The target was a DUF6894 domain-containing protein from Fulvimarina manganoxydans. Its binding site centred on a largely hydrophobic β-strand, flanked by a neighbouring strand and by helices.

Target sequence: MTHASGAAMPRFFFHVTNGARELDREGTELPSFEAARAQAVMFGATVLQHQPDLVLNSGSWRVEVTDETGCLLFVIAMLAMSSPQAEAIH

Starting minibinder, 84 residues: NDDDVVIIIALVITPPNHPDDKGKSPVQIAFVPNGPDAKITPEVLDKMKDKVIELLKDLNLSPEITKKVKEEYDDVYKEYLSKQ

Folding the sequences together gives this model.
């Protein structure tokens, strides 16, 4: 129980969509919007570096970051395009 | 199989809010070719734009943000072609 003036940091919710949607119900306290965006960008880079099949198999991966009221703050998305994707697909 | 992937794009989309700020873009897009020999053609870029549009529909973003994403995509498209 501390009553120091360390005001509560904003809490950000990182919802991932990669074929299936996974809601972040716990959230993460971070000091700012910029910190949350940097963390989301790093998360996406880590996925691409270490688990690229999460992007390549579905062609898309994203994280939607919201505040505690569910208001969308930003999205990081990665989309993949294959070749030779011929237009011959009917 | 790696032969099937030519390009990955990364998008950062920030809905507008408030601060309001002239000159800042709420959208940032980067093209990441899959390997040094990947050729990103106008055909690939056009098809990727369709995927971006589908993403925007899935996200249900405002018309203003949707327009800015499309504009930023076109700007990055032109910039990429100018460097080839």
């Amino acid at each position: 129980m501390t009553h120091a003036s360390g005001a509560a940091m904003p809490r950000f919710f990182f919802h991932v969509t990669n074929g299936a949607r996974e809601l972040d119900r716990e959230g993460t306290e971070l000091p700012s919007f910029e910190a949350a965006r940097a963390q989301a960008v790093m998360f996406g880079a880590t996925v691409l570096q270490h688990q690229p099949d999460l992007v390549l198999n579905s062609g898309s991966w994203r994280v939607e970051v919201t505040d505690e009221t569910g208001c969308l703050l930003f999205v990081i998305a990665m989309l993949a395009m294959s070749s030779p994707q011929a237009e011959a697909i009917h | 199989n790696d032969d099937d992937v030519v390009i990955i794009i990364a998008l950062v989309i920030t809905p507008p809010n408030h601060p309001d700020d002239k000159g800042k873009s709420p959208v940032q897009i980067a093209f990441v070719p899959n390997g040094p020999d990947a050729k990103i053609t106008p055909e690939v870029l056009d098809k990727m734009k369709d995927k971006v549009i589908e993403l925007l529909k899935d996200l249900n973003l405002s018309p203003e943000i949707t327009k800015k994403v499309k504009e930023e995509y076109d700007d990055v498209y032109k910039e990429y072609l100018s460097k080839q």

The binder's first strand paired with the target's through backbone hydrogen bonds to target Val75, Ala77, Leu79 and Met81. Its first helix lay alongside, covering target Met81, Leu79 and Arg62. All structures and outcomes here were predicted by computation, and none was measured. Each variant was compared with the current lead, initially the starting design.

Lys51His, in the binder's helix, reduced predicted binding. Lysine had rested against target Leu79 and Met81, whereas histidine only grazed them. The long aliphatic stem of lysine probably suited this nonpolar surface better than a shorter, stiffer ring.

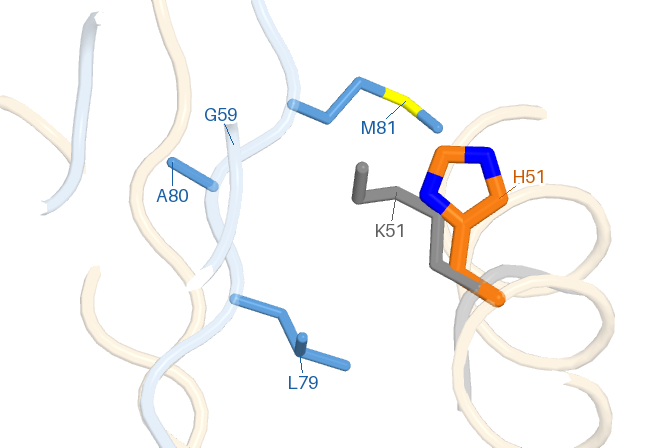
Lys51His near target Gly59, Leu79, Ala80 and Met81, with the old side chain in gray, the new one in orange and target residues in blue. Each close-up shows one of several predicted models, with close polar atoms joined by dashes; the text goes by what most predictions agree on, which may be fewer bonds.

With Ile13Tyr, in the binder's first strand, predicted affinity fell. The backbone hydrogen bond to target Val75 disappeared, and tyrosine merely brushed target Leu73. A bulky ring may have disturbed pairing that the β-branched isoleucine supported.

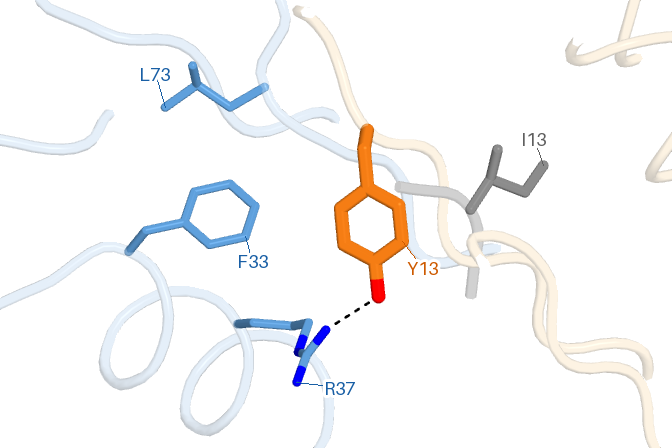
Ile13Tyr with target Phe33, Arg37 and Leu73, the old binder superimposed on the new pose.

The helix variant Lys47Glu with Leu55Ile was predicted to bind far more weakly. Position 47 still touched target Met81, but position 55 switched from target Arg62 to Leu79, while binder Leu11, Lys51 and Val52 all lost their packing on Leu79. Neither substitution could be blamed alone.

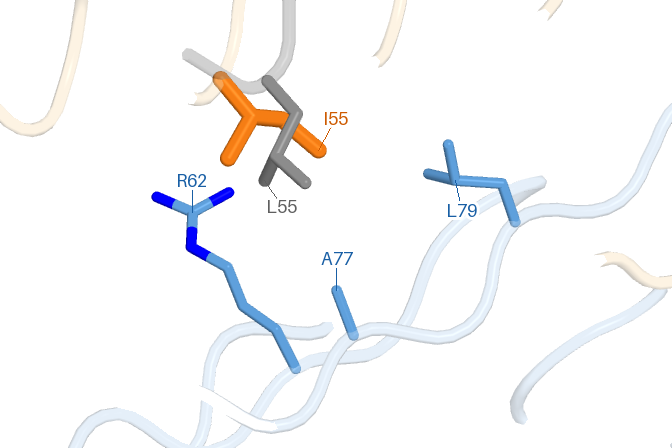
Leu55Ile beside target Arg62, Ala77 and Leu79.

Leu11Lys, midway along the binder's strand, lowered predicted affinity. Leucine had made a backbone hydrogen bond to target Ala77 and nestled against Ala77 and Leu79; lysine lay against target Ile76 instead. The binder shifted and its pairing slipped by one residue, perhaps to keep the charge out of a hydrophobic patch.

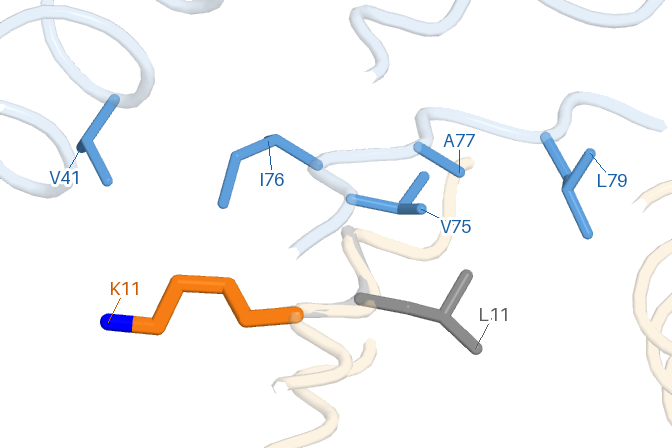
Leu11Lys among target Val41, Val75, Ile76, Ala77 and Leu79.

Combining Met48Ile and Asp58Gln in the helix greatly reduced predicted binding. Methionine had spanned target Leu79, Ala80 and Met81, but isoleucine reached only Met81. Gln58 gained a hydrogen bond to target Arg62, which apparently could not offset the thinner hydrophobic cover.

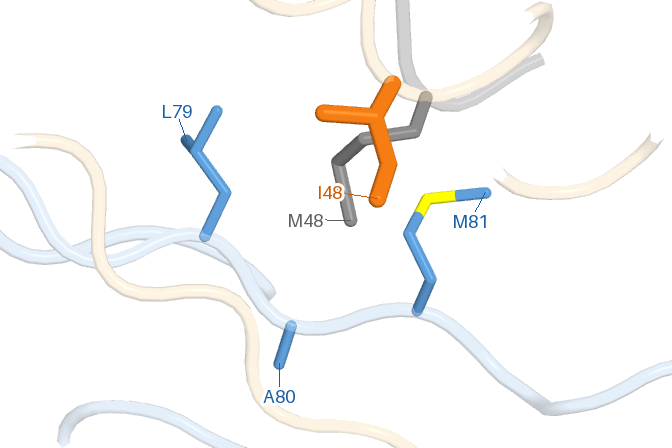
Met48Ile with target Leu79, Ala80 and Met81.

Predicted affinity fell sharply for the strand pair Ala10Ser and Leu11Arg. Position 10 made only glancing contact before and after. Arg11 lost leucine's contacts and came up against target Arg37, bringing two positive charges together, and the binder moved, its strand sliding two residues out of register.

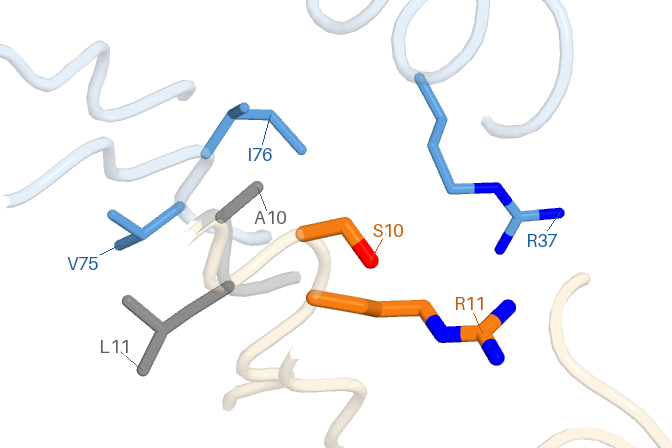
Leu11Arg and Ala10Ser near target Arg37, Val75 and Ile76, the old binder overlaid on the new pose.

Val6Thr, at the start of the strand, left predicted binding essentially unchanged. Valine's backbone hydrogen bond to target Met81 and its packing on Ser83 gave way to faint contacts, suggesting that these peripheral interactions contributed little.

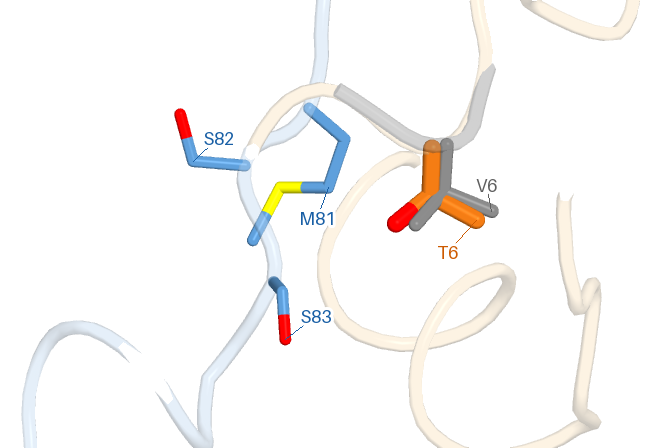
Val6Thr beside target Met81, Ser82 and Ser83.

The Leu11Val variant was predicted to bind more weakly. Valine preserved the backbone hydrogen bond to target Ala77 but lost the packing against Ala77 and Leu79. The position therefore seemed to need reach as well as hydrophobicity.

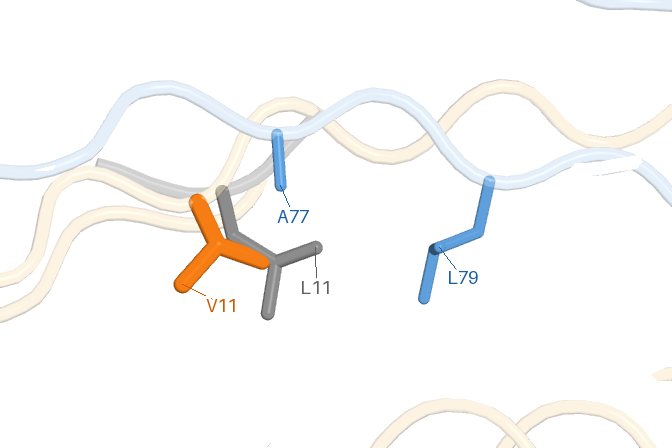
Leu11Val opposite target Ala77 and Leu79.

Asp4Glu in the binder's N-terminal loop, together with Asp58Asn in the helix, caused a large fall in predicted affinity. Both aspartates had scarcely met the target, and neither replacement made firm contact. Binder Leu11 and Lys51 lost their packing on target Leu79, but the contacts at the substituted positions did not explain the result.

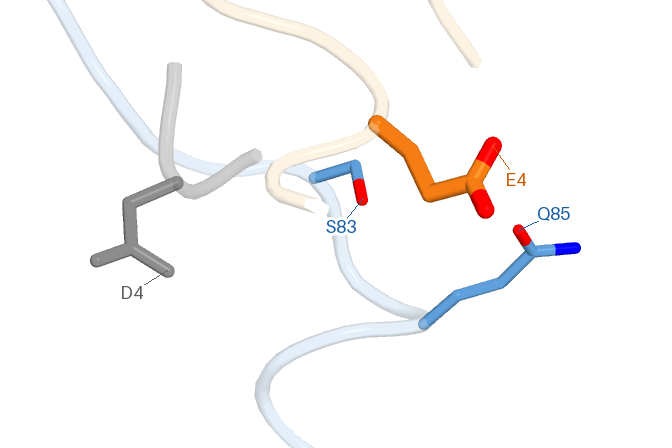
Asp4Glu near target Ser83 and Gln85, the old binder superimposed on the new pose.

Predicted binding was reduced by Asp4Lys with Ile9Gly. Position 4 stayed at the margin. Gly9 kept the backbone hydrogen bond to target Leu79 but had no side chain to lay against it, and glycine's flexibility may also have loosened the strand.

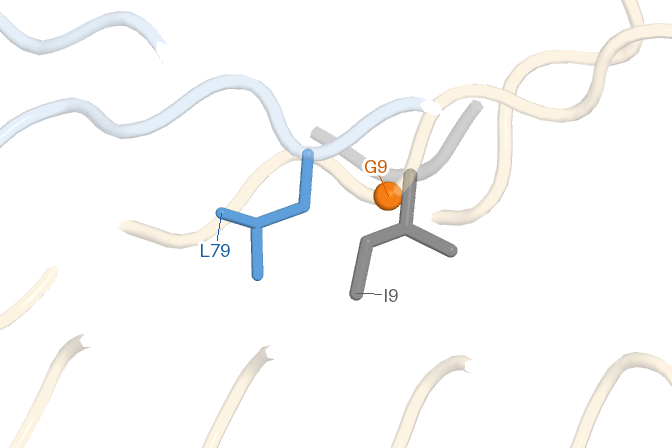
Ile9Gly opposite target Leu79.

Leu11Arg on its own lowered predicted affinity steeply. Arginine left leucine's site for target Ile76, near the like charge of Arg37, and the pairing slipped by one residue. A large loss thus did not require the earlier Ala10Ser.

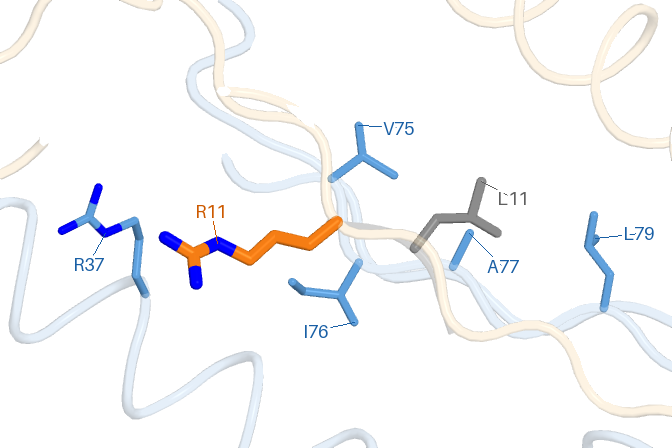
Leu11Arg among target Arg37, Val75, Ile76, Ala77 and Leu79.

A variant carrying Glu43Lys and Leu55Ile in the helix was predicted to bind much more weakly. Position 43 had no lasting target contact in either form. Ile55 again turned from target Arg62 to Leu79, and binder Leu11 again lost its hold there. The recurrence implicated the β-branched isoleucine, although it was not tested alone.

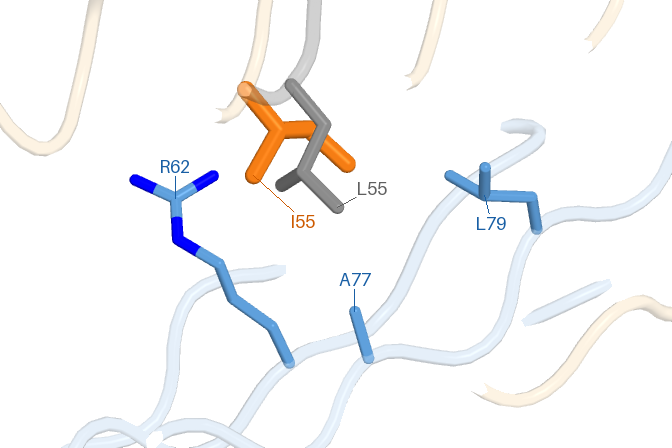
Leu55Ile with target Arg62, Ala77 and Leu79.

With Ile9Val in the strand and Lys47Ala in the helix, predicted affinity rose, and this variant became the current lead. Val9 retained the backbone hydrogen bond to target Leu79 without isoleucine's packing, and Ala47 still touched target Met81. Elsewhere, binder Thr14 gained contact with target Phe74, and binder Lys51 hydrogen-bonded to the backbone of target Gly59. Valine favors strands and alanine favors helices, so either might have steadied the fold.

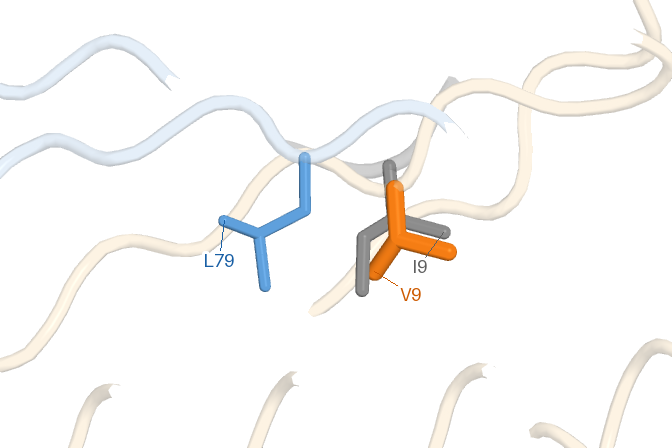
Ile9Val opposite target Leu79.

Thr14Asp, at the end of the strand, reduced predicted binding. Threonine had packed against target Phe33 and Phe74 and hydrogen-bonded to Arg37. Aspartate kept none of these interactions firmly, plausibly because a carboxylate suited the aromatic surroundings poorly.

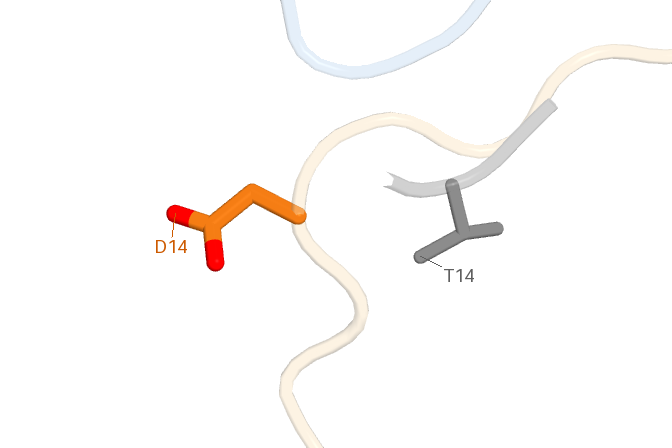
Thr14Asp with the old binder overlaid on the new pose and no target residue near enough to draw.

Pro15Met, in the following loop, improved predicted binding and joined the current lead. Proline had only skimmed target Leu72, Leu73 and Phe74, whereas methionine packed against both leucines and formed a backbone hydrogen bond with Leu73. Unlike proline, it offered a backbone NH and a long, flexible side chain, which probably helped extend the pairing.

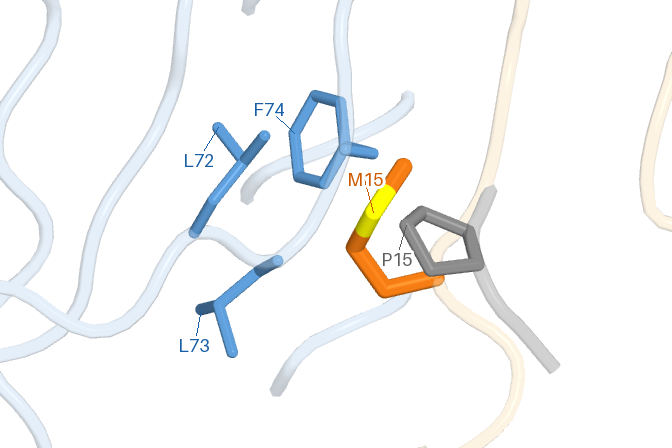
Pro15Met beside target Leu72, Leu73 and Phe74.

Predicted affinity held about level with Val32Arg, in the binder's second strand. Arginine reached target Leu48, where valine had made no stable contact, but the added packing brought no evident benefit and the substitution was not kept.

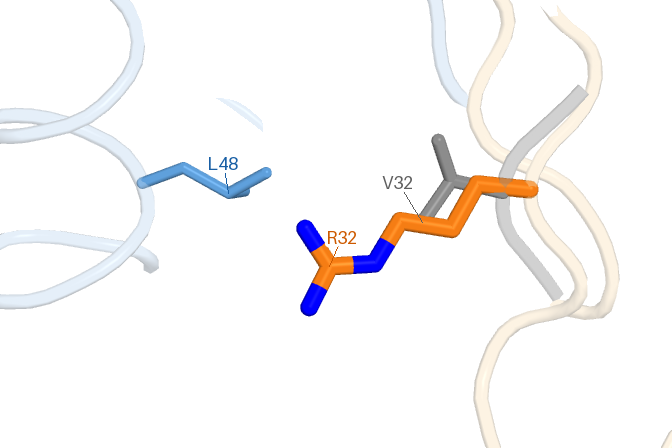
Val32Arg near target Leu48.

Leu11Ile in the strand and Leu59Arg in the helix together reduced predicted binding severely. Like valine, Ile11 kept the backbone hydrogen bond but lost the side-chain packing. Arg59 formed a salt bridge with target Glu64 while giving up leucine's contacts with Arg62 and Val75. The ion pair apparently did not repay the packing lost at the two positions.

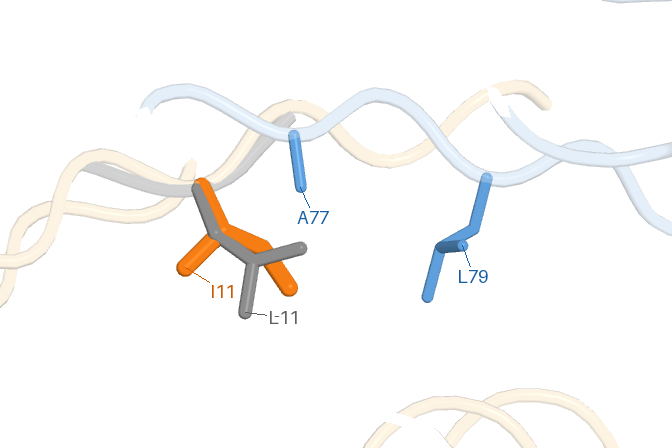
Leu11Ile opposite target Ala77 and Leu79.

Val12Glu in the strand, with Ser25Pro in a loop, left predicted binding about the same, and neither was retained. Glu12 maintained valine's contact with target Ile76 and added a salt bridge to Arg37, while position 25 stayed off the interface. The cost of desolvating the charges may have cancelled their attraction.

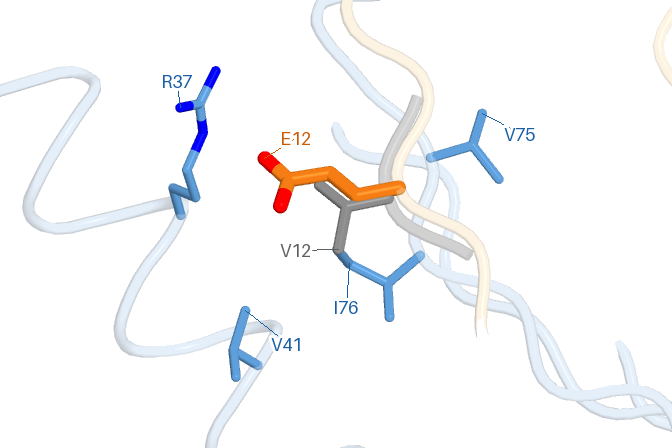
Val12Glu among target Arg37, Val41, Val75 and Ile76.

The best design overall carried Ile9Val, Pro15Met and Lys47Ala, and was predicted to bind far more tightly than the starting design.

Final sequence: NDDDVVIIVALVITMPNHPDDKGKSPVQIAFVPNGPDAKITPEVLDAMKDKVIELLKDLNLSPEITKKVKEEYDDVYKEYLSKQ

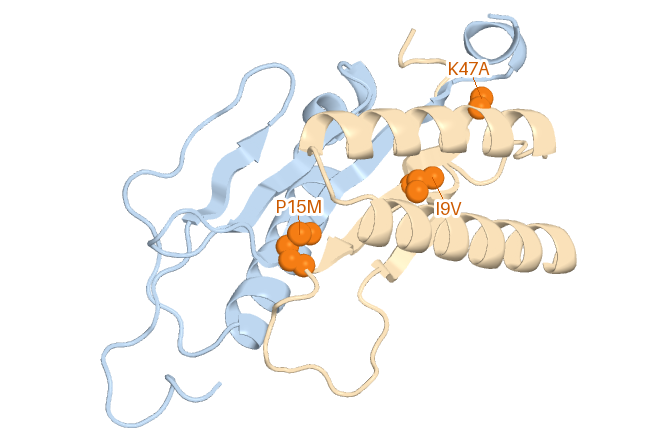
The final complex, with the target in pale blue, the binder in pale orange and the side chains that differ from the start as orange spheres.

The predictions favored a binder strand held in register by backbone hydrogen bonds from positions 7, 9, 11, 13 and 15 to target Met81, Leu79, Ala77, Val75 and Leu73. Along it they preferred leucine at 11, isoleucine over tyrosine at 13, threonine over aspartate at 14 and methionine over proline at 15, with valine at 9 favored in company with alanine at 47. From the helix they favored side chains with long nonpolar portions: Met48 and Lys51 around target Met81, and Leu55 and Leu59 beside target Arg62. They argued against charged or β-branched residues at 11 and, less certainly because other substitutions accompanied them, glycine at 9, isoleucine at 48 or 55, and arginine at 59. Variants with added salt bridges showed no predicted gain, so the features to preserve were continuous strand pairing and close hydrophobic cover over target Ala77, Leu79 and Met81.